# Mutating a nanobody against the strand face of Cas2

The nanobody covers a face of bacterial Cas2, a CRISPR-associated protein, built mostly from β-strands. Aromatic and aliphatic side chains lie there alongside polar and charged ones.

Target sequence: MKQAIWLSYDLGVRGDYEGLYAWLDKHQAKECGDNIAHFIYDYTDSLRDDLKADLAQAVQLDKRSRLYVIYQNSDTQTIKGTFLFGGRKASPWLGFADATEEQTDDGA

Starting nanobody sequence: QLQLVESGGGLVQAGGSMRLSCAASGSGDAILSGWHRQAPGKQRELVAAIILDNILYDDSVKGRFTISRDNTKNTVYLQMNSLKVEDTAVYYCARHDADGGEEAYWGQGTQVTVSS

Co-folded model of the target and the binder:
Amino acid sequence: MKQAIWLSYDLGVRGDYEGLYAWLDKHQAKECGDNIAHFIYDYTDSLRDDLKADLAQAVQLDKRSRLYVIYQNSDTQTIKGTFLFGGRKASPWLGFADATEEQTDDGA
Amino acid sequence: QLQLVESGGGLVQAGGSMRLSCAASGSGDAILSGWHRQAPGKQRELVAAIILDNILYDDSVKGRFTISRDNTKNTVYLQMNSLKVEDTAVYYCARHDADGGEEAYWGQGTQVTVSS
Repeated sequence: MKQAIWLSYDLGVRGDYEGLYAWLDKHQAKECGDNIAHFIYDYTDSLRDDLKADLAQAVQLDKRSRLYVIYQNSDTQTIKGTFLFGGRKASPWLGFADATEEQTDDGA
Repeated sequence: QLQLVESGGGLVQAGGSMRLSCAASGSGDAILSGWHRQAPGKQRELVAAIILDNILYDDSVKGRFTISRDNTKNTVYLQMNSLKVEDTAVYYCARHDADGGEEAYWGQGTQVTVSS
């Protein structure tokens, strides 16, 4: 099955961008803005699950990695989006009054 | 439930300018704030979006349209300059918060008509 997608990525300052860019190039991705790529992805049963597995194998990801996919459901004409990895970040100052933030970066 | 209120559409001459606004009710961090358009007989297409603080434009509007966000008003704008007849469409704002599942929230749409 084929699906046109937009992939927004943020791997942090020391993320594996070399791995990600090689993967994007393999998929004939077009850069559509800062850290956003557009291409057609070929999947079997689940777009989200196939993308997660594929990217996890191709790119060295860590807990700072955020990969978000956007696609149009052609049947319903609706826009869908989901995180493949990571999620929304808390504000960087949240929790400073209480001590160390619970989000700890031990990789990169 | 998040609600989106669009404004600013109407009739404009080719070469003119128009600014669309999309005000969101409620609080929260948008992952995507963007604009789509649908011309008669065509599929809805992405025009411009802010995704994780990154900005994207469709090639057909790059250099003519500007998306911006005012977080104090919870509002996203689309400034459209050098308008062409081909820009005639219903413009929809869309917003996705990760807490709301995979489906984006949509506005009702606002008509933009560019006359020759």

All structures and binding outcomes here come from computation, and none has been measured. Numbering runs sequentially along each chain, without an antibody scheme. Each step mutates the best design so far and is compared with it.

## Step 1: D29G + E102L

The predicted interface with D29G + E102L is worse than the starting one. Originally, the binder's D29 in CDR1 makes a backbone hydrogen bond to target R88, while E102 in CDR3 bonds to target Y71 and G81. Leucine cannot make a side-chain hydrogen bond, but the variant has no reliable pose, so the cause is uncertain. Neither mutation is kept.

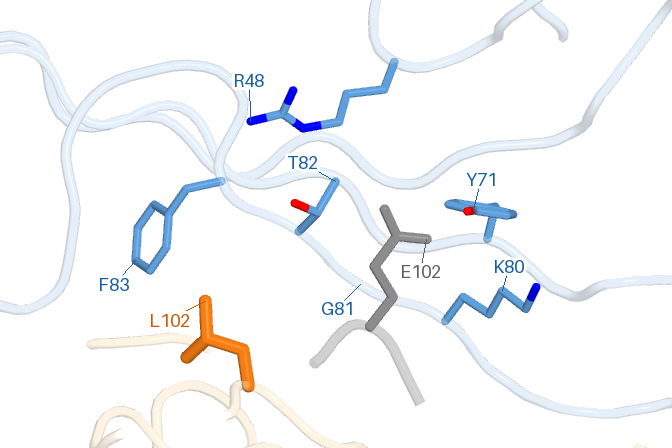
E102L overlaid on the earlier pose near target Y71, G81 and T82, with the old side chain gray, the new one orange and target residues blue. Here and below, any dashes link polar atoms that lie close in one sampled model; the text follows the consensus of the predictions, so the two can differ.

## Step 2: G28F + H96I

G28F + H96I produces much tighter predicted binding, and both mutations carry forward. In CDR3, H96 hydrogen-bonds to target Y68 and G81, whereas I96 only grazes them. F28 in CDR1 finds no lasting contact. Elsewhere, the binder gains hydrogen bonds to target C32 and T82 and loses two links to target R88. Isoleucine may let the interface settle better, though the credit cannot be divided between the mutations.

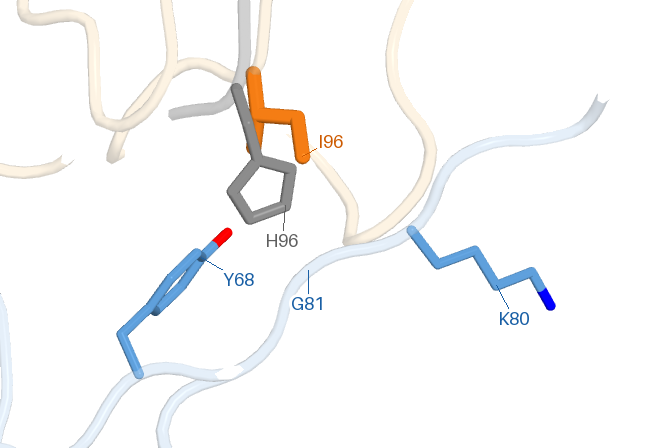
H96I beside target Y68, K80 and G81.

## Step 3: L52V + N54Y

L52V + N54Y seems to hurt predicted binding badly and is dropped. In CDR2, L52 rests against target F83, and N54 hydrogen-bonds to target S8. Valine shortens the reach and tyrosine may crowd a small polar site, but no dependable pose confirms either idea.

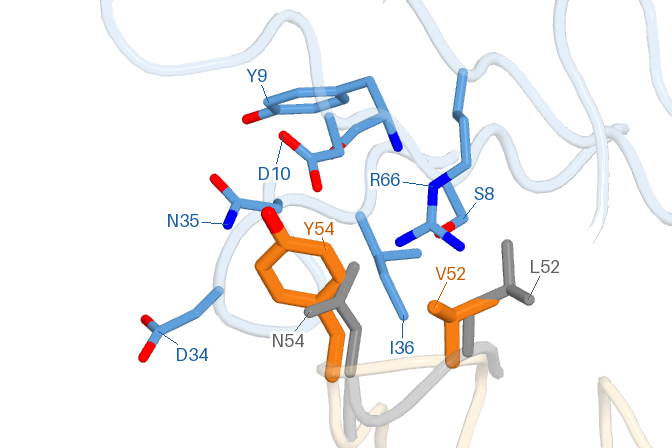
L52V + N54Y overlaid on the earlier pose near target S8, I36 and R66.

## Step 4: I55V

With I55V, the binder is predicted to hold the target about as firmly. Both CDR2 side chains merely brush target C32, G33, D34 and I36, so the missing methyl group probably matters little. I55 stays.

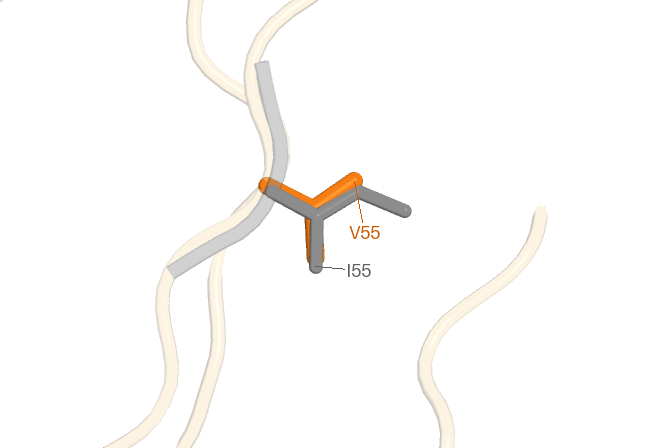
I55V, with no target residue close enough to draw.

## Step 5: I96M

Predicted affinity after I96M stands far below that of the best design so far. Methionine lies against target I79, K80 and G81, where isoleucine makes little contact, but the binder's E102 loses its hold on target T82. The longer chain may displace its own loop, so I96 stays.

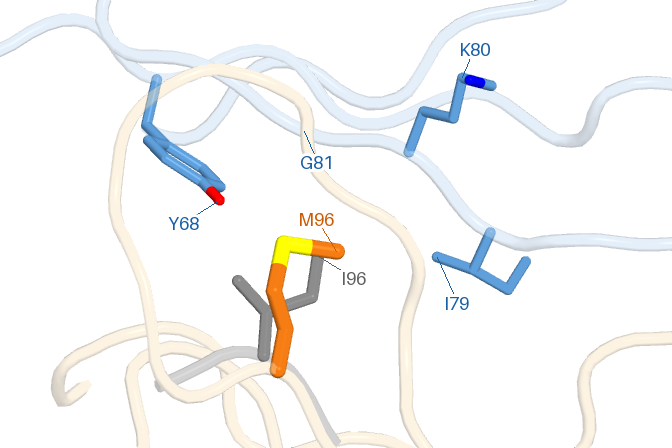
I96M beside target Y68, I79, K80 and G81.

## Step 6: I51F + A98W

Given I51F + A98W, modelled binding drops sharply, and neither is kept. The binder's I51 in CDR2 nestles among target S8, I36, Y68 and I70, and A98 in CDR3 meets target R88. Either aromatic replacement could be too bulky, but the variant cannot be placed reliably.

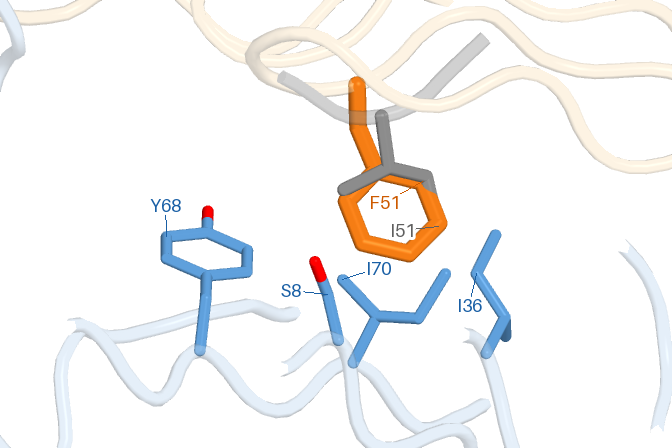
I51F among target S8, I36, Y68 and I70.

## Step 7: N54W

The interface with N54W is expected to be far worse, so N54 stays. Asparagine bonds to target S8 and touches I36, while the tryptophan variant has no trustworthy pose. Together with step 3, this suggests little room for a ring.

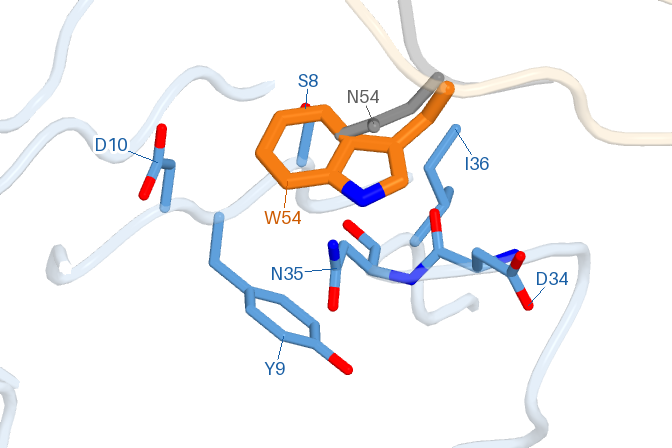
N54W overlaid on the earlier pose near target S8, D34 and I36.

## Step 8: A98S

A98S produces roughly equivalent predicted binding and is not adopted. Serine gives up alanine's contact with target R88, which suggests that this contact contributes little.

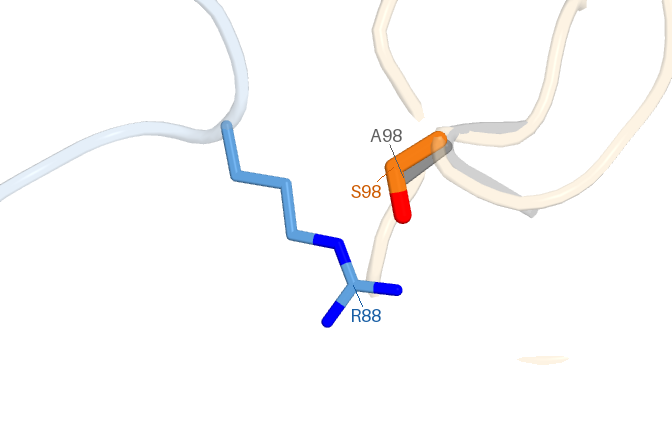
A98S near target R88.

## Step 9: Y57D + A98R

Y57D + A98R appears to hurt modelled binding and is set aside. In CDR2, Y57 shares a backbone hydrogen bond with target C32. D57 loses it, and the binder's L56 also leaves C32. R98 still touches target R88, bringing positive charges together. Either change could be responsible.

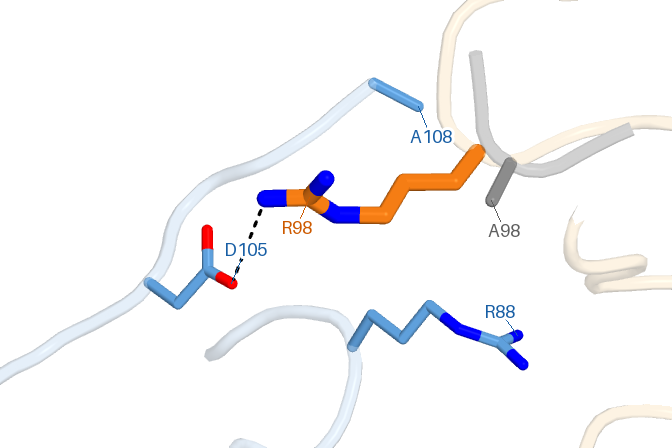
A98R with target R88, D105 and A108.

## Step 10: I55N + I96M

With I55N + I96M, the binder is predicted to grip much less firmly, and both are discarded. Position 55 remains peripheral, while M96 again presses against target I79, K80 and G81. Step 5 makes methionine the likelier cause.

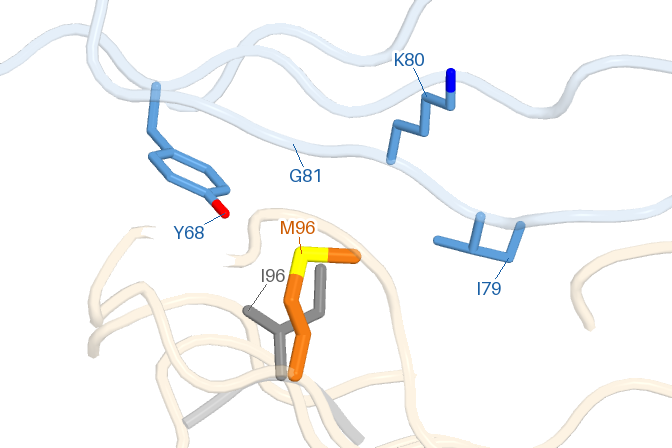
I96M near target I79, K80 and G81.

## Step 11: I96T + A98D

Computed affinity after I96T + A98D falls far below that of the best design so far, and neither is retained. T96 only skims target Y68, and D98 keeps the contact with target R88. The backbone bond to target G81 shifts from the binder's E102 to G101, suggesting that CDR3 slips out of register.

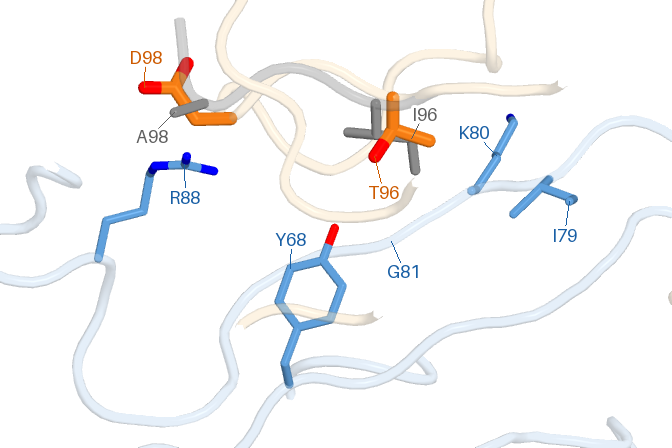
I96T + A98D with target Y68, G81 and R88.

## Step 12: L56V

Given L56V, predicted binding drops. This CDR2 leucine spans target W6, C32 and I36, whereas valine no longer reaches W6. Less buried nonpolar surface is a plausible cost, and L56 stays.

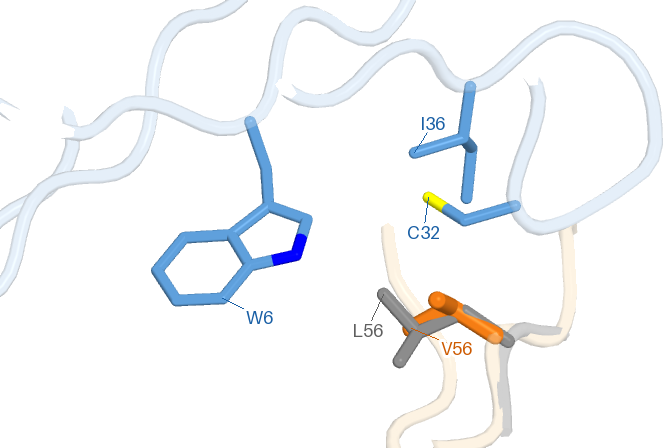
L56V near target W6, C32 and I36, with the old binder overlaid on the new pose.

## Step 13: D29Q + L56I

The modelled interface with D29Q + L56I is worse, so both are dropped. Neutral glutamine loses D29's salt bridge to target R88. I56 keeps leucine's partners, but the binder's I51 and L52 lose contacts with target S8, Y68 and F83. Altered branching may nudge CDR2, although neither mutation is tested alone.

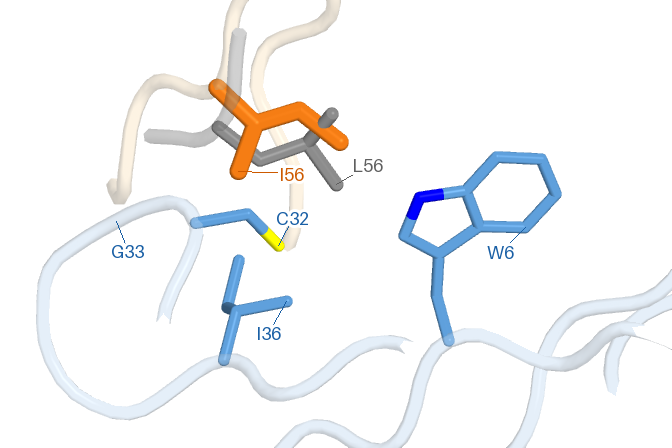
L56I beside target W6, C32 and I36.

## Step 14: L32F

L32F produces tighter predicted binding and carries forward. In CDR1, leucine touches target I70, while phenylalanine reaches both I70 and I79. The broader ring probably covers this hydrophobic patch more fully. The binder's I51 also gains a backbone hydrogen bond to target S8, and L52 meets target R66.

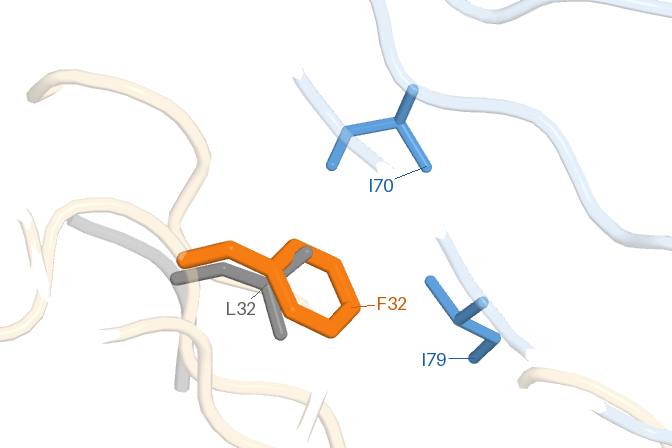
L32F beside target I70 and I79.

## Step 15: L52R

L52R seems to damage predicted binding severely, so L52 stays. Leucine fits against target S8, R66 and F83. Arginine forms a salt bridge with target D10 but puts its charge beside R66, and the binder's D53 and N54 lose their bonds to target R66 and S8, respectively. These costs apparently outweigh the new bridge.

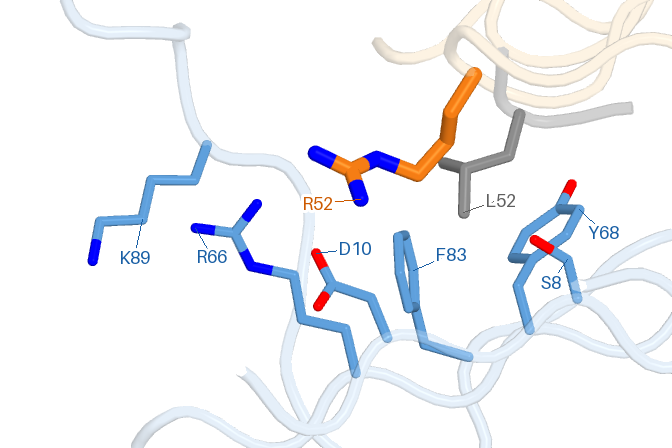
L52R among target S8, D10, R66 and F83.

## Step 16: D29Y + D99E

With D29Y + D99E, the modelled binder holds on about as firmly, and the pair is not adopted. Y29 leans on target R88 without aspartate's salt bridge, while E99 in CDR3 supplies one that D99 lacks. One acid may simply substitute for the other.

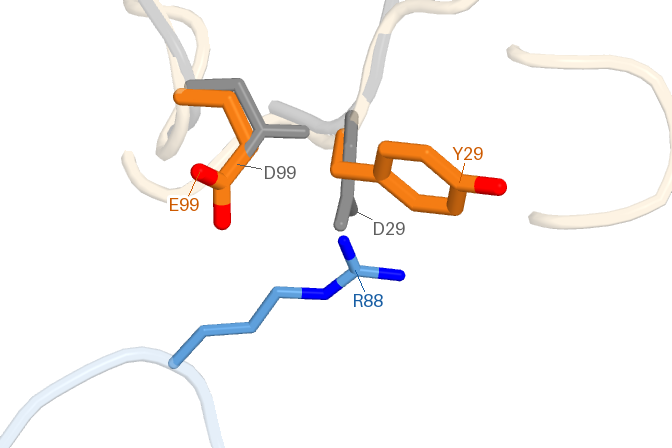
D29Y + D99E around target R88.

## Step 17: E103F

Expected affinity after E103F stands far below that of the best design so far, and E103 stays. This CDR3 glutamate touches target T78, and phenylalanine adds K80, so the contacts do not explain the loss. Removing a negative charge near that lysine may matter.

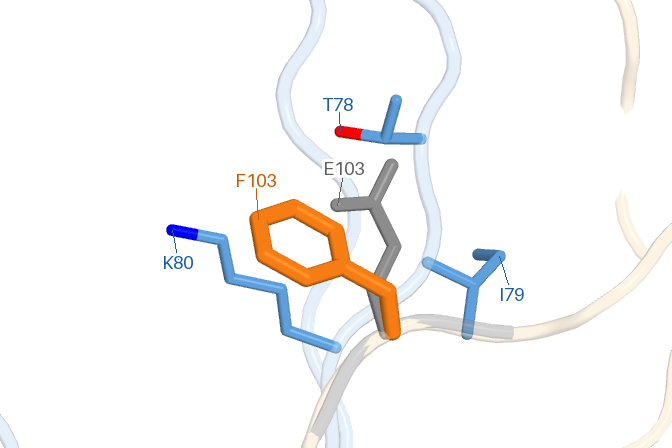
E103F beside target T78, I79 and K80.

## Step 18: I51F

Given I51F alone, predicted binding drops steeply, so I51 stays. The ring keeps isoleucine's neighbours, but the backbone bond to target S8 disappears, and the binder's L52 and D53 both lose target R66. Extra bulk probably pushes CDR2 out of place.

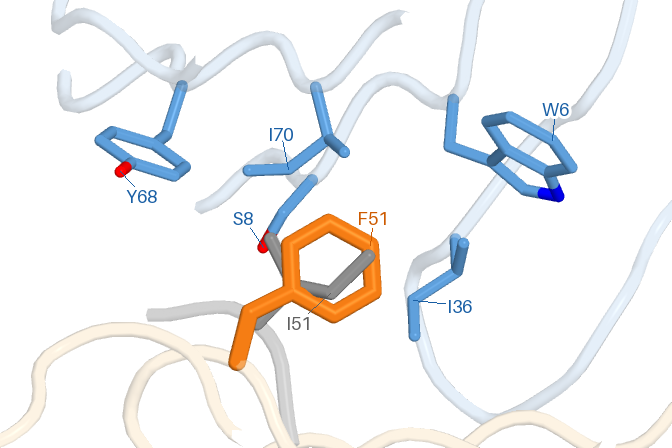
I51F among target W6, S8, I36, Y68 and I70.

## Step 19: D53Q + E102D

The predicted interface with D53Q + E102D is worse, and neither is kept. Q53 in CDR2 loses the salt bridge to target R66. The shorter D102 retains the backbone bond to target G81 but loses the hydrogen bond to T82. Either loss could contribute.

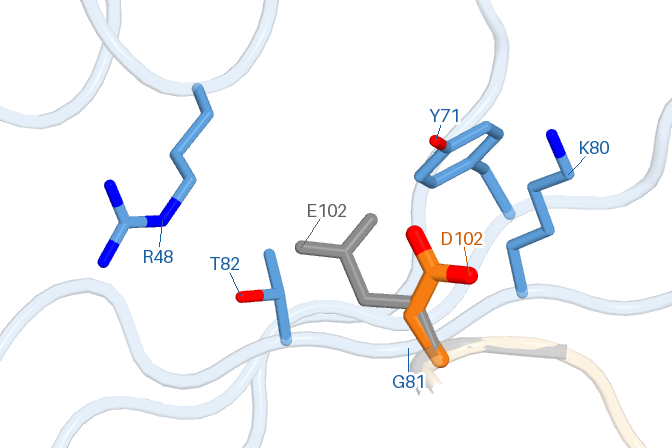
E102D near target Y71, G81 and T82.

## The resulting design: G28F + L32F + H96I

The best design overall carries G28F + L32F + H96I. It is predicted to bind far better than the start, with a confidently modelled interface.

Final sequence: QLQLVESGGGLVQAGGSMRLSCAASGSFDAIFSGWHRQAPGKQRELVAAIILDNILYDDSVKGRFTISRDNTKNTVYLQMNSLKVEDTAVYYCARIDADGGEEAYWGQGTQVTVSS

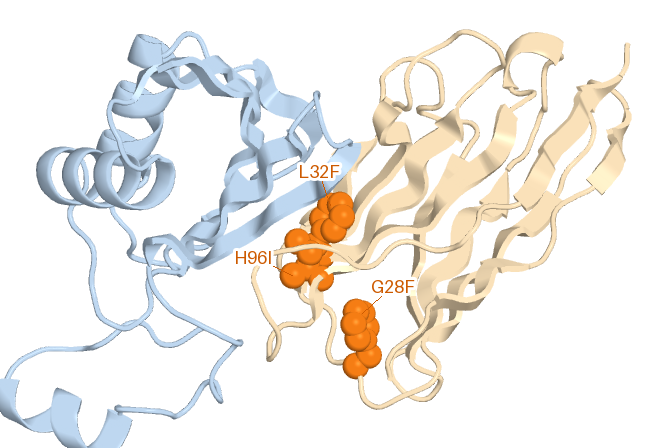
The whole final complex, with the target pale blue, the binder pale orange and side chains that differ from the start as orange spheres.

## What Cas2 wants from a binder

The predictions favor closely fitted hydrophobic side chains across the strands. The binder's F32 spans target I70 and I79, its I51 sits among target I36, Y68 and I70, and its L52 and L56 reach target F83 and W6, respectively. At binder position 96, they prefer compact isoleucine to methionine, despite its lighter contact.

They also favor keeping the polar partners: a small hydrogen-bonding N54 for target S8, an acidic D53 for target R66, and glutamates at 102 and 103 along the strand from target T78 to T82. An acid near target R88 may help too, although the evidence for this, D53 and E102 comes only from paired mutations.

Binder positions 55 and 98 tolerate conservative changes. The predictions argue against aromatic rings at 51, 54 and 103, a positive charge at 52, and a shorter side chain at 56.